Client: The target is the ascorbate-specific PTS system EIIA component from Gammaproteobacteria.

Target sequence: MINEIISRKNINLQVDAADWREAMCAAGKLLVAGGYTTQAYTDEMITAVETLGPYIVVAPGIALAHSRPALSVLKTGISLATLAKPVNFGSEENDPVSIVFGLCATDSNSHIEIISQLVNFLDEENSAPFLQHCQSVEDVYQAINNVNQGA

Starting minibinder: MSPEELKKILRKLKFIANGALSEDGFKVAEKADEALKKYPDDEEKLKKIAKEIIEELYKIYGKPSRELDKLKKKLQ

Structure prediction before any mutation:
């Protein structure tokens, strides 16, 4: 049973970000501070979007910031930065973005249960609006980490 | 199972595929997206494609997943 996919310290709500690069940095800073990655991983994520376009915007309003497993990843984990004001990443279908997850993995499959639990949480109709407006880290922590109990 | 329930499953599979952090995962996510666009009301085709995608995701991730197992059971 996976009860905790995201630590309270990896959640920062209603962040001021002027653009998508600052939004990516917000999610990346949480991974650095938590000991999940070095700063290089945040730089790698930003470079990937500059090179490949906004492929990380995976659903309306939601970005899953990530890069390939690399030496910059020290342990597998996820962060969440929600934005006080939405920003455009350049995704015609899914912009603007207000919910930015940062995902890092030490290998190609250590993160599958994190993704599985997250998708179940986001499948609930009210989850995205809840994340967009919530100002309580504890409420977000409980909601994300408890999504699969009893389902 | 209704087409609406099958489309929800395909959206979950698309998200899981995008999370694989690989080109193979991206291709599987596109397959899910194409199915949602081409067959929005075709229960049989949505179910067949969802089953195919689940098997592809098992191969891509290479390890057990509670969520994939759960979705596979729903499609039986």
């Amino acid at each position: 049973m996976i009860n905790e996919i995201i630590s309270r310290k990896n959640i920062n709500l209603q962040v001021d970000a002027a653009d998508w690069r600052e939004a990516m940095c917000a999610a990346g800073k949480l991974l650095v501070a938590g000991g999940y990655t070095t700063q290089a991983y945040t730089d790698e994520m930003i470079t990937a979007v500059e090179t490949l376009g906004p492929y990380i915007v995976v659903a309306p309003g939601i970005a899953l910031a990530h890069s390939r497993p690399a030496l910059s990843v020290l342990k597998t984990g996820i962060s969440l930065a929600t934005l006080a004001k939405p920003v455009n990443f350049g995704s015609e279908e899914n912009d603007p973005v207000s919910i930015v997850f940062g995902l890092c993995a030490t290998d190609s499959n250590s993160h599958i249960e994190i993704i599985s639990q997250l998708v179940n949480f986001l499948d609930e109709e009210n989850s995205a609006p809840f994340l967009q407006h919530c100002q309580s880290v504890e409420d977000v922590y409980q909601a994300i980490n408890n999504v699969n109990q009893g389902a | 199972m209704s087409p609406e329930e099958l489309k929800k499953i395909l959206r979950k599979l698309k998200f899981i595929a995008n999370g694989a952090l690989s080109e193979d995962g991206f291709k599987v996510a596109e397959k899910a997206d194409e199915a949602l666009k081409k067959y929005p009301d075709d229960e049989e085709k949505l179910k067949k494609i969802a089953k195919e995608i689940i098997e592809e995701l098992y191969k891509i991730y290479g390890k057990p997943s509670r969520e994939l197992d759960k979705l596979k059971k729903k499609l039986q």

Consultant: All structures and binding effects described here are computed predictions, not laboratory measurements.

Client: What does lysine in place of the binder's Arg66 do?

Consultant: It is predicted to leave binding about the same. Arginine, on helix 4, grazes the target's Glu113, while lysine forms a backbone hydrogen bond to it and keeps the positive charge. The starting design remains the running best.

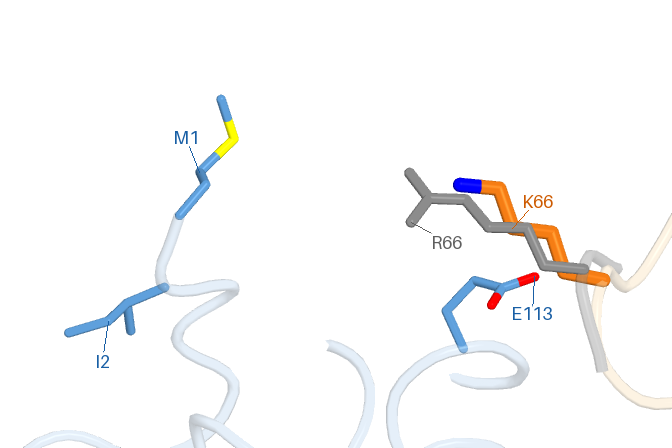
Lysine (orange) in place of Arg66 (gray), with target Met1, Ile2 and Glu113 in blue. The close-ups each come from a single predicted structure, whose polar contacts are dashed; the description keeps to bonds found in a majority of the models.

Client: And asparagine in place of Gly19, with phenylalanine in place of Arg66?

Consultant: Predicted stability hardly changes, so neither is kept. Position 19 trades a backbone hydrogen bond to target His111 for bonds to target His66 and contact with Ile115, while Phe66 only brushes the target. The binder shifts, and its Arg11 takes over Lys12's salt bridge to target Asp123.

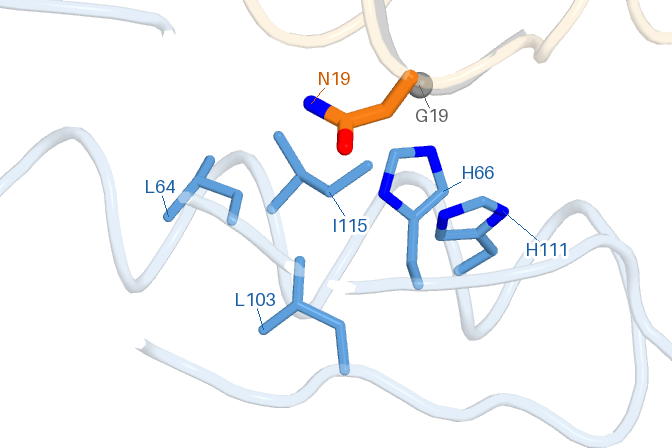
Asparagine in place of Gly19, with the old binder overlaid on the new pose, near target His66, His111 and Ile115.

Client: What about glutamine in place of Glu23?

Consultant: No real change in binding is predicted. Glutamate on helix 2 scarcely reaches target Arg68. Glutamine hydrogen-bonds to it, but that is not enough to displace the running best.

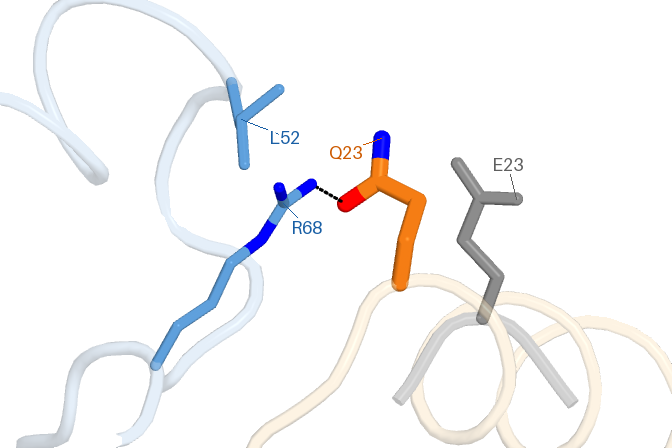
Glutamine in place of Glu23, with target Leu52 and Arg68.

Client: Histidine in place of Lys37?

Consultant: The complex is predicted to be about as stable as before. This helix 2 lysine only skims target Glu93, and histidine makes no lasting contact, so there seems little to lose.

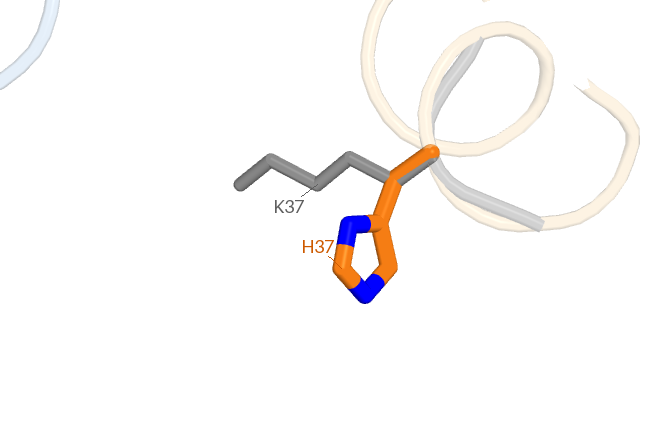
Histidine in place of Lys37, with the old binder overlaid on the new pose.

Client: How about tyrosine in place of Lys37 and glutamine in place of Glu67?

Consultant: This mutant is predicted to weaken binding. Glu67 originally rests against target Ser116 and hydrogen-bonds to Asn120, whereas Lys37 is peripheral. The mutant cannot be placed reliably, so its contacts offer no explanation.

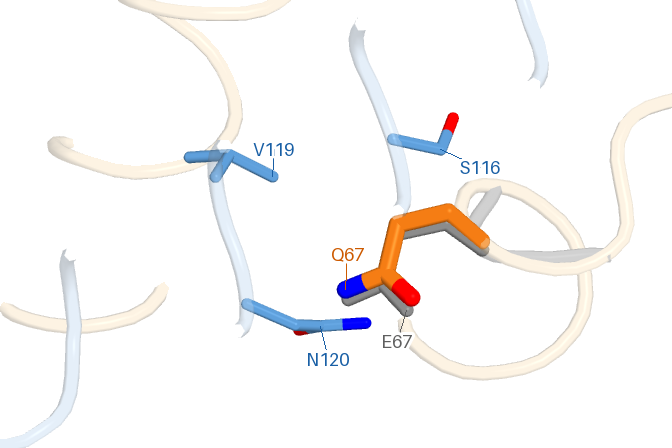
Glutamine in place of Glu67, overlaid on the earlier pose, with target Ser116, Val119 and Asn120.

Client: What comes of leucine in place of Phe15 and tyrosine in place of Ser65?

Consultant: Predicted binding stays roughly level. On helix 1, leucine still covers much of phenylalanine's hydrophobic patch, including target Val58 and Val119, but loses Ile115 and Leu122. In the loop before helix 4, tyrosine keeps serine's contact with target Ile112 without its hydrogen bond to Ser116. Neither is kept.

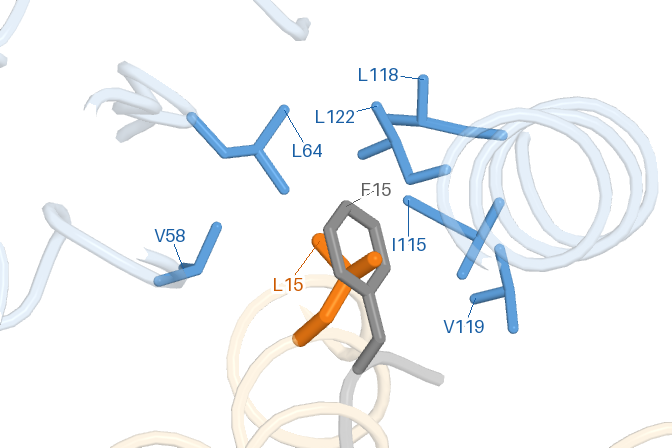
Leucine in place of Phe15, with target Val58, Leu64, Ile115, Leu118, Val119 and Leu122.

Client: And valine in place of both Phe15 and Leu21?

Consultant: That pair is predicted to stabilize the complex greatly, and it becomes the running best. The binder shifts: loop residue 21 leaves target His66, Leu103 and His111 for Tyr55, Ser67 and Arg68, with a backbone hydrogen bond to Arg68. Val15 retains target Val58, Ile115 and Val119. Binder Arg11 now pairs with target Asp123, and binder Lys12 bonds to target Ser116. The smaller side chains may permit a better seating, though neither can be credited alone.

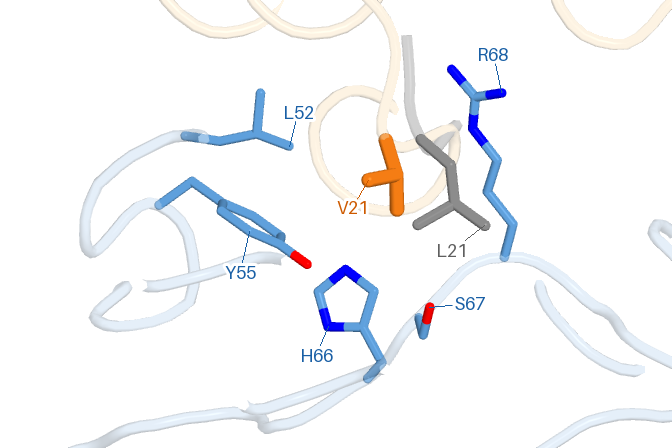
Valine in place of Leu21, with the old binder overlaid on the new pose, near target Tyr55, His66, Ser67 and Arg68.

Client: From there, what about phenylalanine in place of Val15 and tyrosine in place of Val21?

Consultant: They are predicted to weaken binding sharply. Both rings touch more of the target, with Tyr21 reaching its Ala48 and Leu52, yet the backbone bond to target Arg68 disappears. The pose moves, and binder Lys12 loses target Ser116. Extra contact apparently cannot make up for the altered seating.

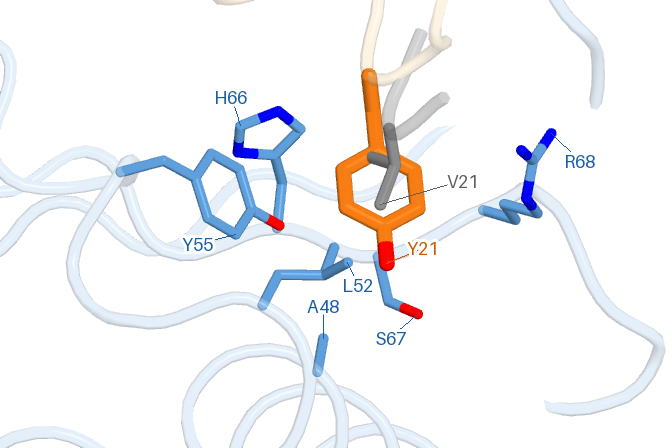
Tyrosine in place of Val21, with target Ala48, Leu52, Tyr55 and Arg68.

Client: Glutamate in place of Lys8, with serine in place of Asn18?

Consultant: These are predicted to destabilize the complex. Lys8 lies against target Asp123, so glutamate brings two negative charges together. Ser18 keeps the backbone bond to target His66 but lacks asparagine's bond to the backbone of target Tyr55. Either change could contribute.

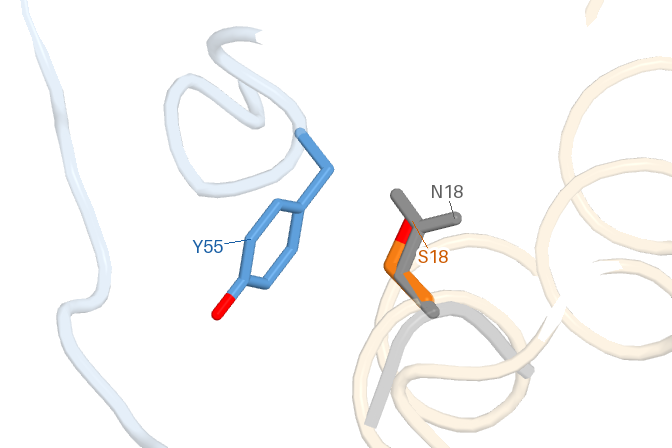
Serine in place of Asn18, with target Tyr55.

Client: What does alanine in place of Ser65 do?

Consultant: It is predicted to strengthen binding, and joins both valines in the running best. Serine and alanine alike only graze target Asn109 and Ile112. Elsewhere, binder Pro64 gains contact with Asn109, while target Glu93 loses both a repulsive neighbour, binder Asp33, and a salt bridge with binder Lys37. The local contacts do not explain the gain.

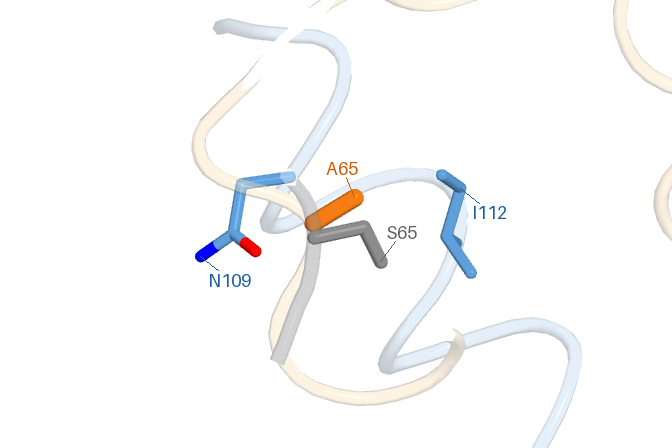
Alanine in place of Ser65, with target Asn109 and Ile112.

Client: Tyrosine in place of Val15?

Consultant: Binding is predicted to be essentially unchanged, so valine stays. Tyrosine keeps target Val58 and Val119 but loses Ile115. A large ring is tolerated here, which suggests that small size at position 15 is not essential.

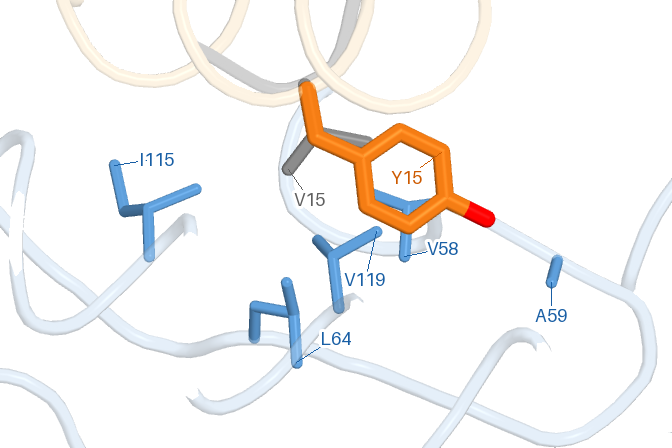
Tyrosine in place of Val15, with target Val58, Ile115 and Val119.

Client: What about alanine in place of Gly19 and methionine in place of Val21?

Consultant: Together they are predicted to weaken binding. Alanine touches target His66 but loses glycine's backbone bond to His111. Methionine keeps valine's contacts and adds target Leu52, while binder Ile16 comes away from target Ile115. Added bulk at either position may hold helix 1 less snugly.

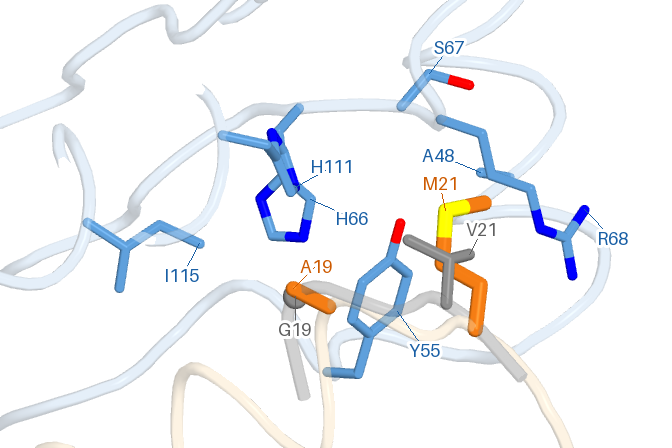
Methionine in place of Val21 and alanine in place of Gly19, with target Tyr55, His66, Arg68 and His111.

Client: And methionine in place of Ala65?

Consultant: This substitution is predicted to destabilize the complex severely. Methionine presses against target Ile112, which alanine only brushes, but binder Ile16, Val21 and Tyr61 lose target Ile115, Ser67 and His111, respectively. Accommodating it seems to loosen distant parts of the interface.

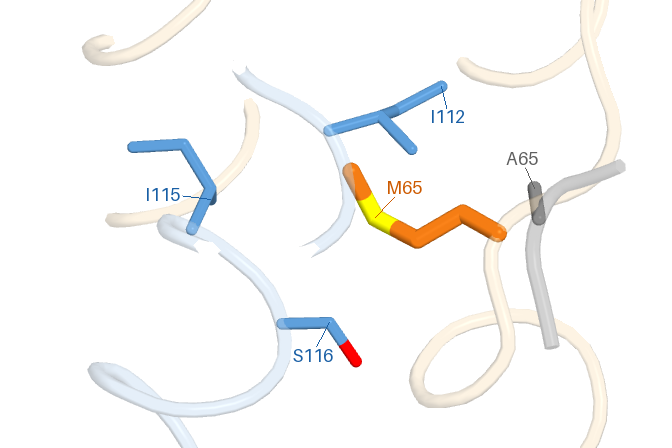
Methionine in place of Ala65, with the old binder overlaid on the new pose, near target Ile112, Ile115 and Ser116.

Client: Serine in place of Pro64, with leucine in place of Ala65?

Consultant: The pair is predicted to weaken binding greatly. Serine replaces proline's packing against target Asn109 with a backbone hydrogen bond. Leucine settles on target Ser108 and Ile112, and binder Leu68 loses its contact with the latter. A more flexible loop, a bulkier hydrophobic residue or both may be responsible.

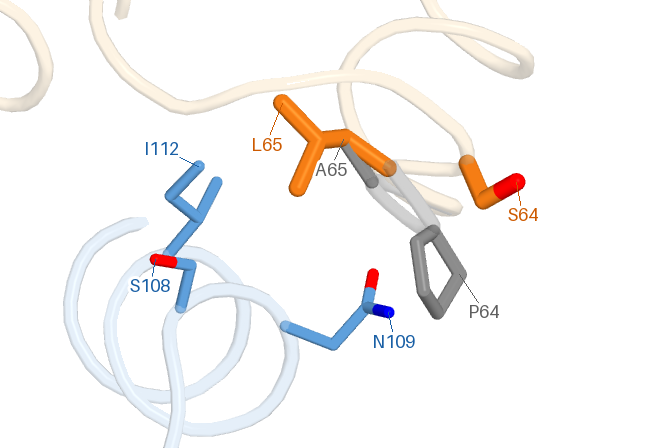
Leucine in place of Ala65 and serine in place of Pro64, with target Ser108, Asn109 and Ile112.

Client: How do asparagine in place of Gly19 and glutamine in place of Tyr61 fare?

Consultant: They are predicted to destabilize the complex substantially. Asn19 bonds to target His66 instead of His111. On helix 3, Gln61 keeps target Ser108 and Ile112, even hydrogen-bonding to the serine, but lacks the ring's contact with His111. Asn19 appears in an earlier neutral mutant, which casts suspicion on losing tyrosine, although that background differs.

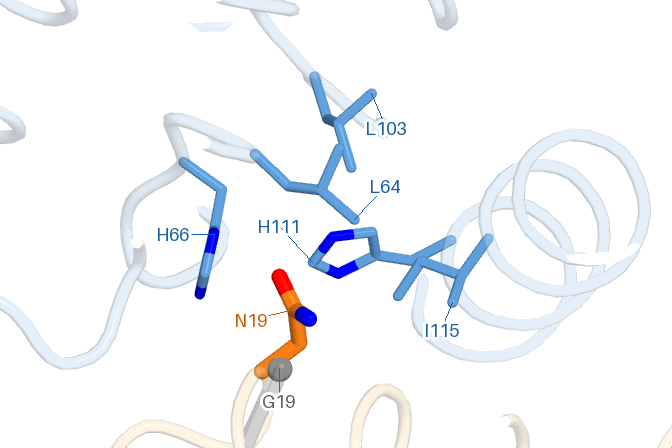
Asparagine in place of Gly19, with target His66, His111 and Ile115.

Client: Threonine in place of Ala65 and leucine in place of Arg66?

Consultant: This mutant is predicted to weaken binding. Threonine sits more firmly against target Asn109 and Ile112. Leucine keeps the backbone bond to Asn109 but cannot form the salt bridge that arginine now makes with target Glu113. That loss may matter, as may binder Pro64 leaving Asn109.

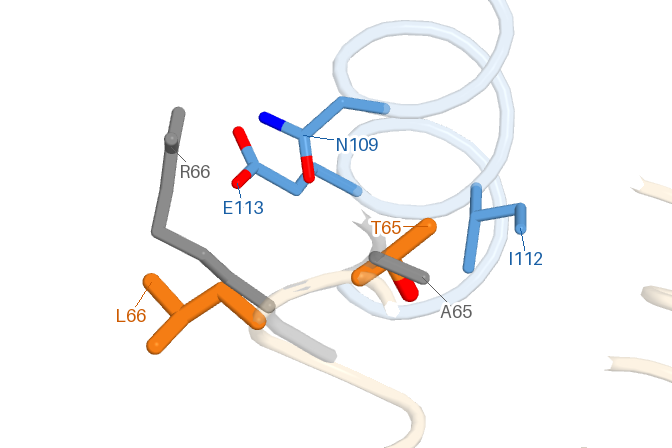
Threonine in place of Ala65 and leucine in place of Arg66, with target Asn109, Ile112 and Glu113.

Client: What about leucine in place of Pro64 and serine in place of Glu67?

Consultant: Those are predicted to destabilize the complex greatly. In the running best, Pro64 meets target Asn109, while Glu67 lies against target Ile112 and hydrogen-bonds to Ser116. The mutant has no dependable modelled arrangement, so what replaces these contacts is unknown.

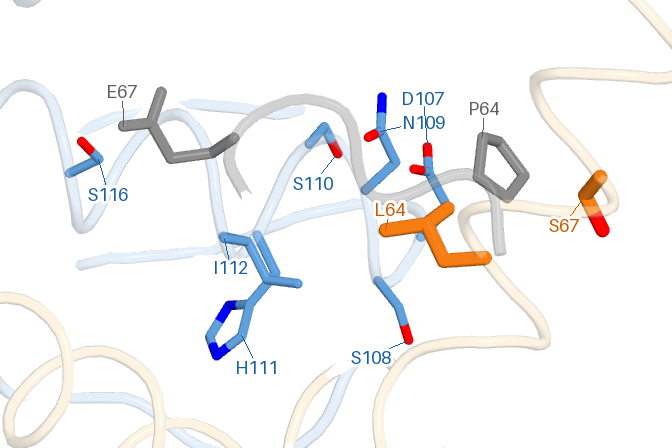
Leucine in place of Pro64 and serine in place of Glu67, overlaid on the earlier pose, with target Asn109, Ile112 and Ser116.

Client: And threonine in place of Lys12, with glutamine in place of Ala65?

Consultant: Predicted binding is about even, and the running best stands. Threonine still touches target Ser116 but loses lysine's hydrogen bonds to it and Asn120. Glutamine bonds to target Ser108 and the Asn109 backbone, and binder Lys8 picks up target Asn120. Gains may offset losses, so size alone seems not to govern position 65.

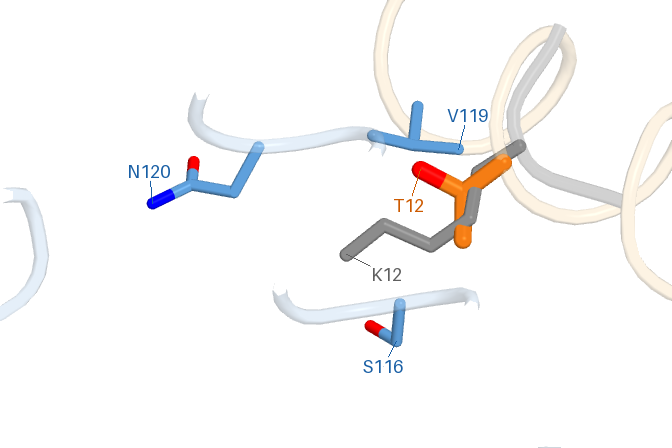
Threonine in place of Lys12, with target Ser116, Val119 and Asn120.

Client: Which design is best overall?

Consultant: The one with valine in place of Phe15 and Leu21, and alanine in place of Ser65. Together these are predicted to strengthen binding greatly over the start, with a confidently modelled interface.

Final sequence: MSPEELKKILRKLKVIANGAVSEDGFKVAEKADEALKKYPDDEEKLKKIAKEIIEELYKIYGKPARELDKLKKKLQ

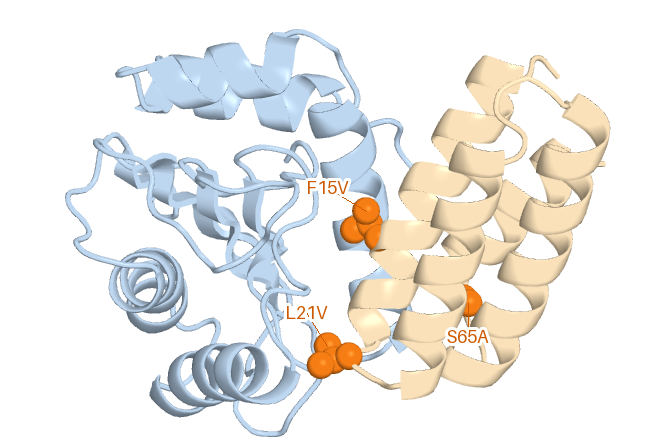
The final complex, with the target pale blue, the binder pale orange and the substituted side chains as orange spheres.

Client: So what does this target want from a binder?

Consultant: The predictions favor hydrophobic side chains at binder positions 15 and 16, covering target Val58, Ile112, Ile115 and Val119, with some freedom of size at 15. They favor glycine at 19 and compact valine at 21, making backbone bonds to target His111 and Arg68, though neither position is varied alone. Along that same stretch, binder Arg11 pairs with target Asp123, and binder Lys12 bonds to target Ser116 and Asn120.

Binder Phe26 covers target Leu52 and Tyr55. Against the target helix from Ser108 to Ser116, the favored binder offers aromatic Tyr61, rigid Pro64, small Ala65, positive Arg66, hydrogen-bonding Glu67 and hydrophobic Leu68.

The clearest thing to avoid is methionine at 65. Paired substitutions also caution against leucine there, larger residues at 21, negative charge near target Asp123, and giving up binder Tyr61, Pro64, Glu67 or the Arg66 salt bridge. Overall, the predictions favor side chains that let the whole interface sit together over those that add contact at one spot.